The target is a thioesterase domain-containing protein from Betaproteobacteria.

Target sequence: MKHLQAELAQPKQDFFGTHIPLMQHLGLQTVSSTEQEVITFLPWQACNANSRADVHGGTLMAILDFTLSAAARAQRPGSGMATIDMNSQFLLPARGDVWFKAQCLYLEGDTAYCEGGGYDEKERLLVKAAATFRVVRGS

Starting minibinder sequence: SARDQAVMFESQIDLLGSILQLMKDNLDDPDKMAHLTRQADIVEAQAQAKKQAFFARRKEADFDPGKFRELEGRFGRAQEEKARIIAEFNQ

Modelled complex:
């Protein structure tokens, strides 16, 4: 057991300038970040799936929370984002790799409104989300 | 602001359109159609609420009556499209 922690240790992964242990644990990959759109990618993994091999809805929401907040941070680099609310619609099962795309639709004062979704390899919309964030000091 | 409500209303209209496309692509799967129809109904109700929230700000300086009329028309056409898809499924 003595060396188990070293064998389980992983190099810190960068998520658009920040280490996010939960996103690293889920296996999320960053693709691109611009003021117009943020894209992330989740390869399918059994650890993220339910008993029917669909990616867990909670996993999808966790990644959408990060990806939408990254869209807000693209408008205010250096700032952190605290989630005020988030909602989602689960439209089709996520039975493979998922691409996430998000946009910050407006940012006024300390409040950002973002939307995004998860898509399969055929570009079908699997899950849609919208969220409101409070702009906070960088974390 | 009235501009922010316009953005939210348009976002819901776009989401409704996306669900309608998924319904058209799944007309031969009754279980998916039942689920997607329920999601379309929920999003339609949300879009209706956002329409009302946008119109409620009609006295604000940033309210654009032309934008409201445009989005109202797009929403109405999406509602008609939903009805057509459901009718096609039930044939």
């Amino acid at each position: 057991m003595k060396h188990l922690q070293a064998e389980l240790a992983q190099p810190k992964q960068d998520f658009f300038g920040t280490h996010i242990p939960l996103m690293q644990h889920l296996g999320l990959q960053t693709v691109s970040s611009t003021e117009q759109e943020v894209i992330t990618f989740l390869p399918w993994q059994a650890c993220n799936a339910n008993s029917r091999a669909d990616v867990h809805g909670g996993t999808l929401m966790a990644i959408l929370d990060f990806t939408l907040s990254a869209a807000a941070r693209a408008q205010r680099p250096g700032s952190g984002m605290a989630t005020i609310d988030m909602n989602s619609q689960f439209l089709l099962p996520a039975r493979g790799d998922v691409w996430f795309k998000a946009q910050c639709l407006y940012l006024e004062g300390d409040t950002a409104y973002c939307e995004g979704g998860g898509y399969d390899e055929k570009e079908r919309l699997l899950v849609k989300a919208a969220a409101t964030f409070r702009v906070v000091r960088g974390s | 602001s009235a501009r922010d409500q316009a953005v939210m209303f348009e976002s819901q209209i776009d989401l409704l359109g996306s669900i309608l496309q998924l319904m058209k692509d799944n007309l031969d799967d009754p279980d998916k159609m039942a689920h997607l129809t329920r999601q379309a109904d929920i999003v339609e109700a949300q879009a209706q609420a956002k329409k009302q929230a946008f119109f409620a700000r009609r006295k604000e300086a940033d309210f654009d009556p032309g934008k409201f009329r445009e989005l109202e028309g797009r929403f109405g056409r999406a509602q008609e499209e939903k009805a057509r898809i459901i009718a096609e499924f039930n044939q």

All structures and binding outcomes described here are computed predictions, and none has been measured.

The first design carries the substitution L15Y in binder helix 1 and is far inferior by the score to the starting sequence, which serves as the baseline. The original Leu15 rests against target Lys128, whose long side chain offers a hydrocarbon surface below its charged tip. With tyrosine, the binder cannot be placed reliably on the target. A larger, more rigid side chain with a polar end may fit this surface poorly, and Leu15 is kept.

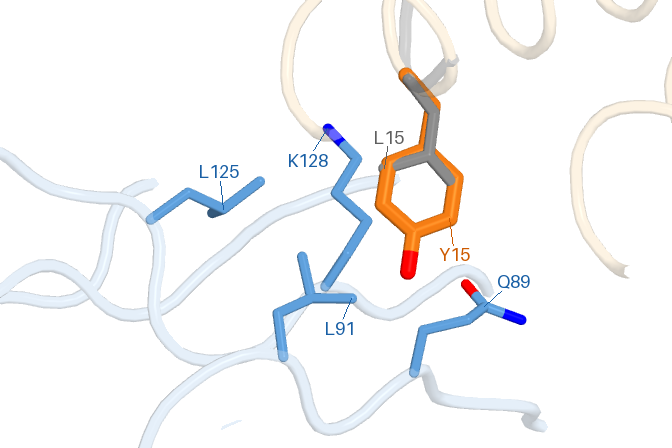
L15Y is overlaid on the baseline pose, with the old side chain in gray, the new one in orange and target Gln89, Leu91, Leu125 and Lys128 in blue. Throughout, dashed lines are the polar contacts of just the one model drawn; the text counts only contacts that most of the models share.

Combining S1L, at the binder's amino terminus, with L36R, in helix 2, is predicted to be severely damaging. Ser1 has no persistent target contact in the baseline, whereas Leu36 lies against target Leu91. The design yields no dependable binding geometry. A charge introduced at a hydrophobic contact is a plausible cause, but the two substitutions are not separated, and neither is retained.

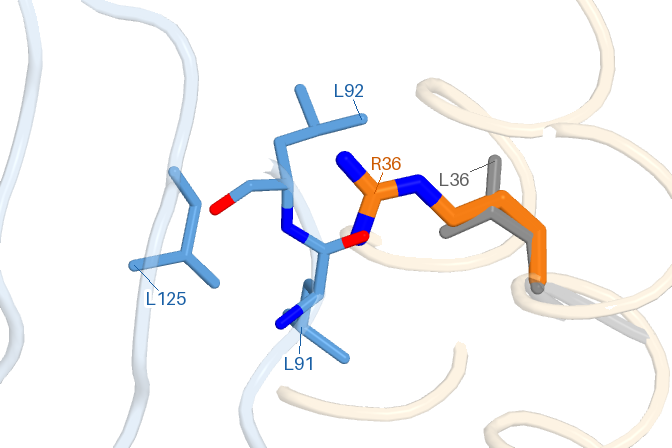
L36R is superimposed on the baseline pose beside target Leu91, Leu92 and Leu125.

The L15N design underperforms the baseline in silico by a wide margin. Its position on the target is uncertain, so no contacts can be assigned to Asn15. Asparagine is short and polar, and probably cannot reproduce leucine's packing against target Lys128. Together with the tyrosine result, this suggests a need for a nonpolar side chain of moderate size.

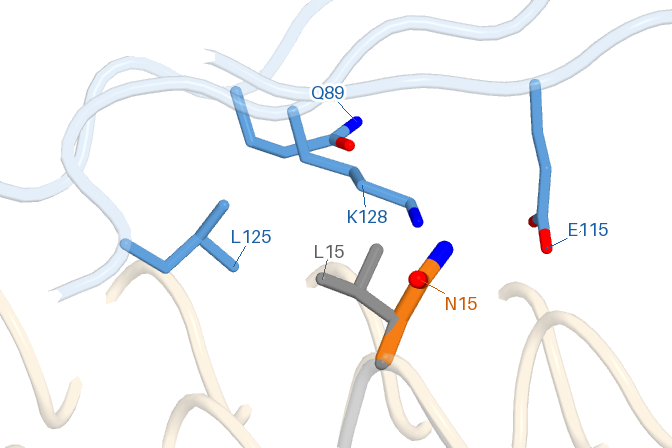
L15N is shown on the baseline pose with target Gln89, Glu115, Leu125 and Lys128.

Two helix 1 substitutions, D14R and S18E, are together predicted to stabilize the complex substantially. Asp14 has no lasting contact, while Arg14 forms a salt bridge with target Glu115. Ser18 only grazes target Leu125, while Glu18 packs against it and pairs with target Lys128. The longer side chains thus each reach an opposite charge, which probably accounts for the gain, although their separate shares are unknown.

Elsewhere, binder Ser1 gains a hydrogen bond to target Tyr106, and binder Ser11 and Gln39 settle against target Tyr113 and Gln89, respectively. Binder Asp4 is no longer near the similarly charged target Glu108, and binder Lys32 loses contact with target Leu92. This design becomes the baseline.

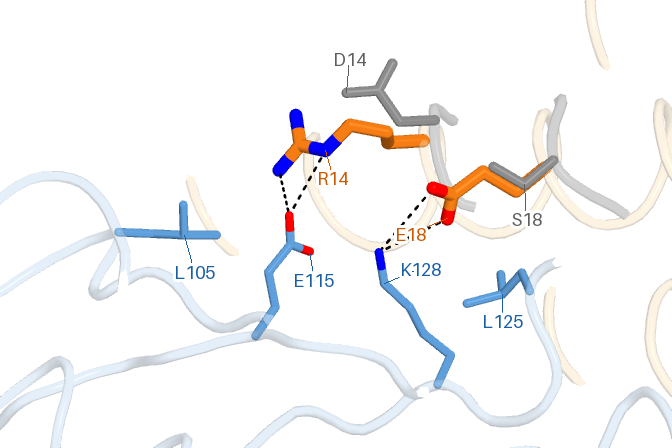
D14R and S18E are shown with target Leu105, Glu115, Leu125 and Lys128.

On this background, S11K in helix 1 is predicted to destabilize the complex severely. The small Ser11 sits against target Tyr113 and hydrogen bonds to target Glu115. Lysine could in principle pair with that glutamate, yet no trustworthy bound arrangement emerges. The position likely has too little room for a long side chain, even one of complementary charge, and serine stays.

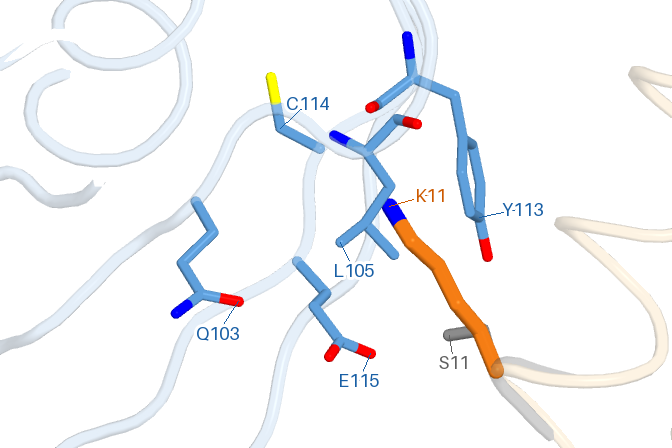
S11K is overlaid on the baseline pose near target Gln103, Leu105, Tyr113, Cys114 and Glu115.

The helix 2 substitution K51R is predicted to be tolerated, leaving the design about level with the baseline. Neither lysine nor arginine makes a sustained contact with the target, and the positive charge is preserved, so little change is expected. The substitution is not carried forward.

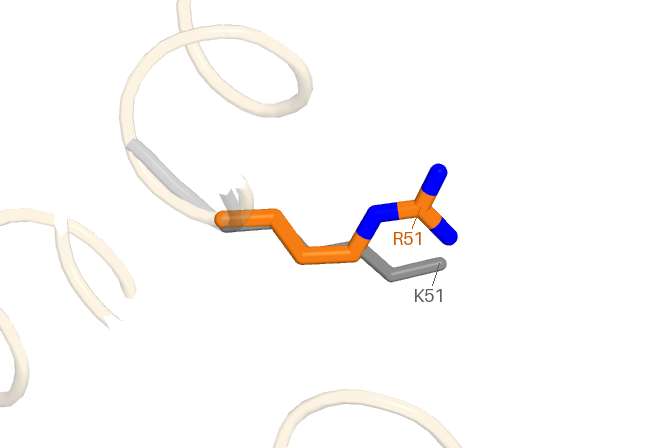
K51R is shown with no target residue close enough to draw.

With V43A, also in helix 2, the design outperforms the baseline in silico. Val43 packs against target Gln89, which Ala43 hardly reaches. Meanwhile, binder Gln39 exchanges its packing against Gln89 for hydrogen bonds, including one from its own backbone, and binder Ile42 comes into contact with the same residue. The smaller side chain appears to give the target glutamine room to engage these neighbors. V43A joins D14R and S18E in the baseline.

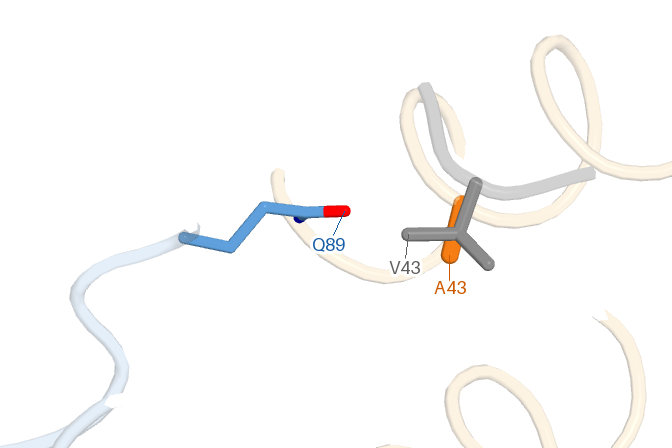
V43A is shown next to target Gln89.

A design with V7F and R14Y in helix 1 is markedly inferior by the score. Val7 nestles among target Leu105, Tyr106 and Tyr113, but the larger Phe7 only brushes the first two. Tyr14 makes no persistent contact in place of the salt bridge to target Glu115. Binder Ser1, Ser11 and Glu18 also lose interactions with target Tyr106, Tyr113 and Lys128, respectively, and binder Asp4 approaches target Glu108. The rings may prevent the helix from seating closely, though neither can be singled out. Both are dropped.

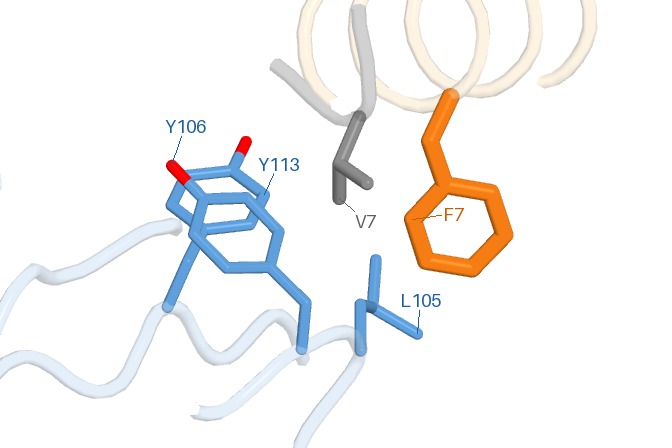
V7F is shown with target Leu105, Tyr106 and Tyr113.

H35R, in helix 2, is predicted to be highly damaging. His35 hydrogen bonds to the backbone of target Phe90 and Leu91 and also packs against Leu91. Arg35 keeps only the bond to the Leu91 backbone, and binder Leu36 loses its contact with that residue. The compact imidazole ring seems to combine hydrogen bonding and packing in a way that the long, flexible arginine cannot. His35 remains.

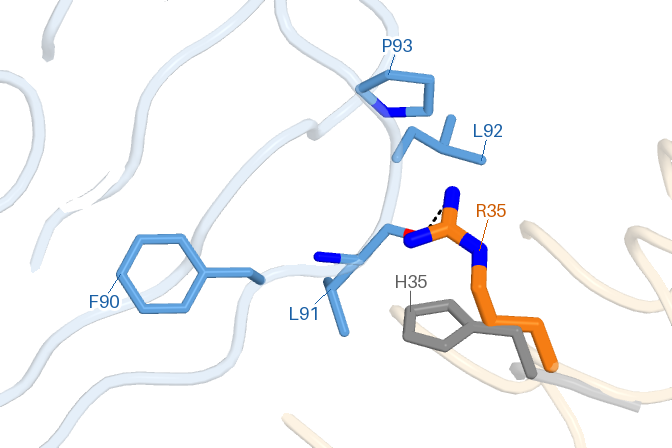
H35R is shown alongside target Phe90, Leu91, Leu92 and Pro93.

The single substitution R14H underperforms the baseline in silico. The salt bridge to target Glu115 gives way to a glancing contact with target Lys128, and binder Ser11 no longer rests on target Tyr113. Histidine is shorter than arginine and mostly uncharged at neutral pH. The comparison indicates that Arg14 contributes in its own right, probably through reach and positive charge, and it is retained.

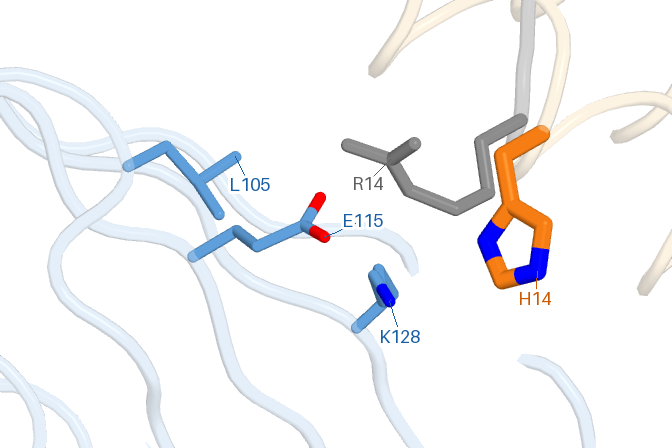
R14H is shown with target Leu105, Glu115 and Lys128.

Pairing M8L with E18Y in helix 1 is predicted to destabilize the complex greatly. Met8 contacts target Tyr113, and Leu8 contacts both Tyr113 and Tyr106. Tyr18 lacks the salt bridge of Glu18 to target Lys128, but lies against target Leu91 and Leu125 and hydrogen bonds to the Leu125 backbone.

The binder also shifts. Its Ser1 and Val7 lose their interactions with target Tyr106, its Arg3 loses a salt bridge to target Glu108, and its Asp4 moves near that glutamate. These costs apparently outweigh the new local contacts, although they cannot be assigned to either substitution. The baseline is unchanged.

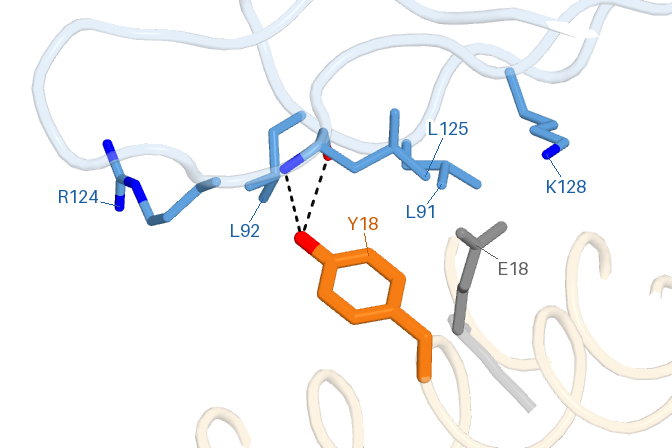
E18Y is shown among target Leu91, Leu92, Arg124, Leu125 and Lys128.

The design carrying R3Y and L15E in helix 1 is far inferior by the score. In the baseline, Arg3 lies along target Tyr106 and pairs with target Glu108, while Leu15 contacts target Lys128. No reliable complex is obtained with the substitutions. Tyrosine cannot form the salt bridge, and glutamate removes nonpolar surface despite being opposite in charge to the lysine. Either change could be responsible, and neither is kept.

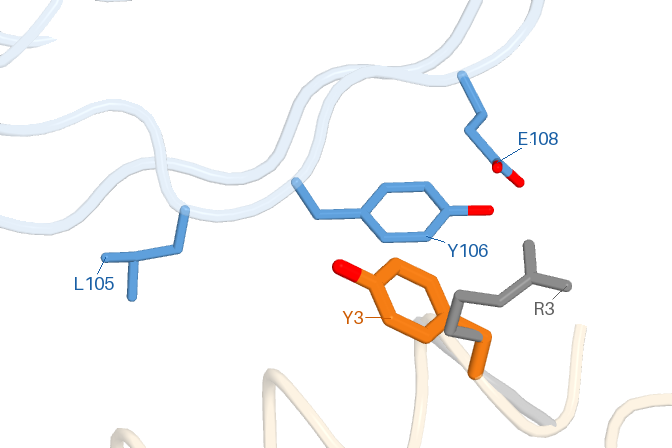
R3Y is superimposed on the baseline pose with target Leu105, Tyr106 and Glu108.

In helix 2, L36F and Q39S together are predicted to be very damaging. Leu36 and Gln39 both contact target Leu91, and Gln39 also hydrogen bonds to target Gln89. The new contacts are unknown because the binder's placement is uncertain. Phenylalanine may crowd Leu91, and serine may be too short to replace the interactions of the glutamine side chain. The pair is set aside.

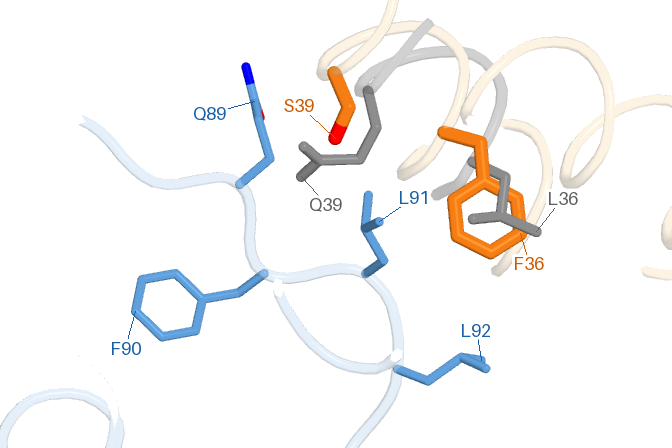
L36F and Q39S are shown with target Gln89, Phe90, Leu91 and Leu92.

A design combining R14Y in helix 1 with A43H in helix 2 heavily underperforms in silico. It has no well-defined position on the target. Tyrosine lacks the charge that pairs Arg14 with target Glu115, and histidine adds bulk where Ala43 just reaches target Gln89. Both explanations agree with the single substitutions at these positions, but their relative weight is unresolved. Arg14 and Ala43 stay.

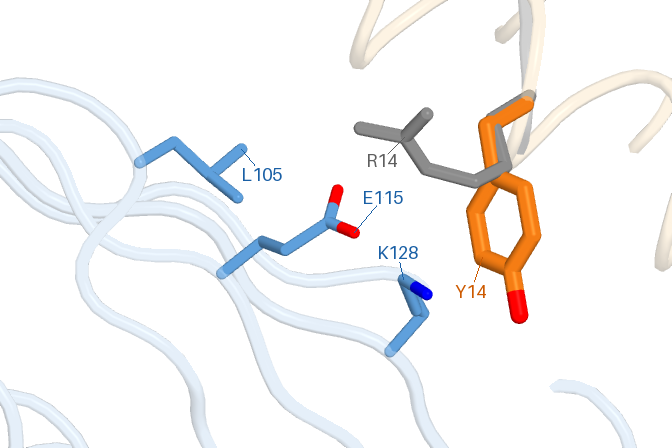
R14Y is overlaid on the baseline pose near target Leu105, Glu115 and Lys128.

S1R with L15Q is predicted to destabilize the complex to a large degree. Arg1 packs against target Glu108 and forms a salt bridge with it, replacing the hydrogen bond from Ser1 to target Tyr106. Gln15 keeps the contact with target Lys128 and adds a hydrogen bond, and binder Ile19 also reaches this lysine. However, binder Glu18 loses its salt bridge to Lys128, binder Val7 leaves target Tyr113, and binder Asp4 nears target Glu108. A polar residue at position 15 is a likely liability given L15N, although an effect of S1R cannot be excluded. Neither is adopted.

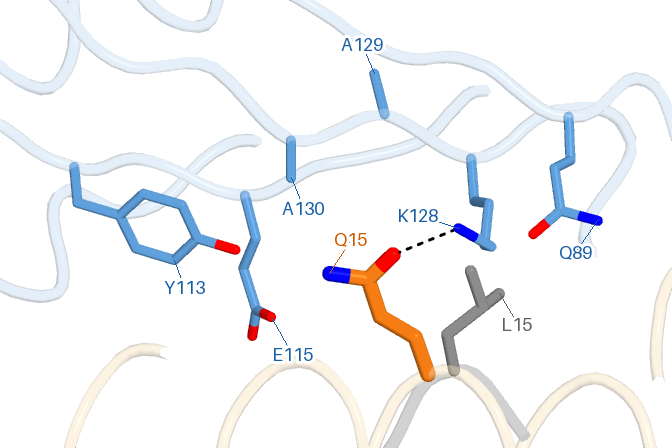
L15Q is shown with target Gln89, Tyr113, Glu115, Lys128, Ala129 and Ala130.

The F55L design, altered in helix 2, is comparable to the baseline by the score. Neither residue engages the target consistently, and this exchange of one hydrophobic side chain for another has no evident effect on predicted binding. Phe55 is kept.

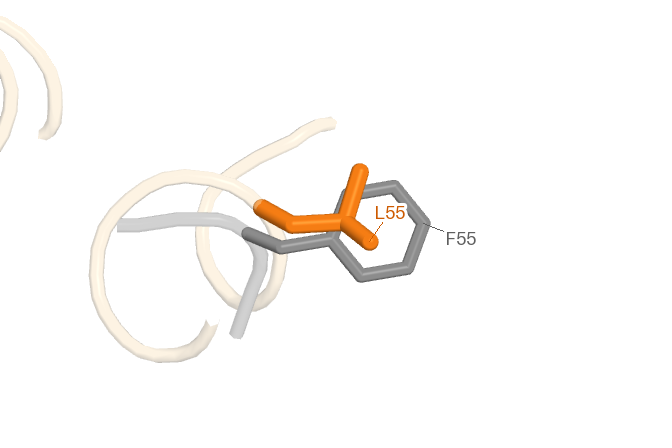
F55L is shown without target residues, as none lies near enough to draw.

D4L, near the start of helix 1, is predicted to be advantageous. Asp4 contacts only target Tyr106, whereas Leu4 spans target Tyr106 and Tyr113. A nonpolar side chain probably suits these aromatic rings better than a carboxylate does. Leucine also rules out the close approach of like charges with target Glu108 seen in several other designs, although the baseline itself does not show it. The substitution is retained.

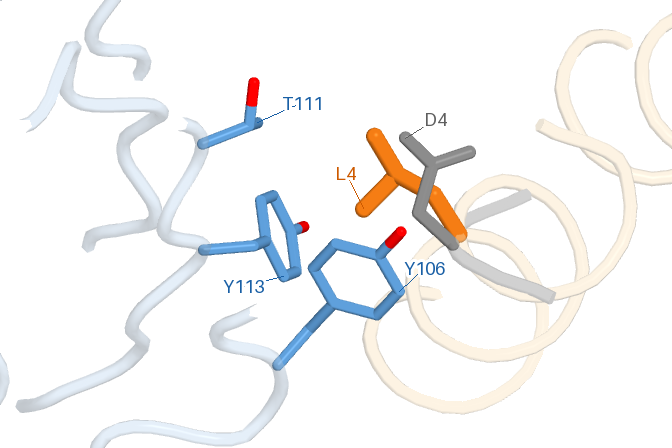
D4L is shown with target Tyr106, Thr111 and Tyr113.

The highest-ranked design in the series carries D4L, D14R, S18E and V43A. It is far superior by the score to the starting sequence, and its interface is predicted with confidence.

Its sequence is: SARLQAVMFESQIRLLGEILQLMKDNLDDPDKMAHLTRQADIAEAQAQAKKQAFFARRKEADFDPGKFRELEGRFGRAQEEKARIIAEFNQ

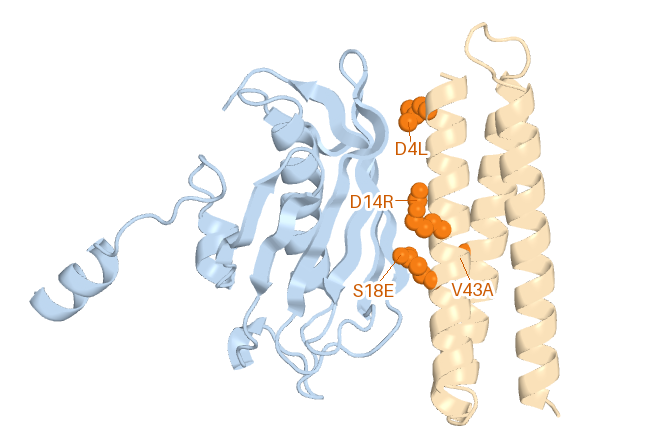
The whole final complex is shown with the target in pale blue, the binder in pale orange and the side chains that differ from the start as orange spheres.

Against this target, the predictions favor a binder whose first helix combines close nonpolar packing with complementary charges. Binder Leu4, Val7 and Met8 cover the patch formed by target Leu105, Tyr106 and Tyr113, with leucine preferred over aspartate at position 4. Position 11 suits a small hydrogen-bonding residue such as serine, and position 15 suits leucine against target Lys128. Long charged side chains flank these contacts, with binder Arg3, Arg14 and Glu18 pairing with target Glu108, Glu115 and Lys128, respectively.

Around target Leu91, the favored arrangement uses nonpolar binder Ile19, Leu22 and Leu36, together with His35, which also bonds to the target backbone. Target Gln89 is met by binder Gln39 and Ile42, with a small residue at position 43 apparently leaving it room.

The predictions disfavor tyrosine or asparagine at binder position 15, lysine at 11, histidine at 14 and arginine at 35. Aromatic residues at 3, 7, 14, 18 or 36, arginine at 36 and serine at 39 also warrant caution, although that evidence comes only from paired substitutions. Designs that gain local contacts while losing the salt bridge to target Lys128 rank far lower, and conservative changes away from the interface, at 51 and 55, make little predicted difference.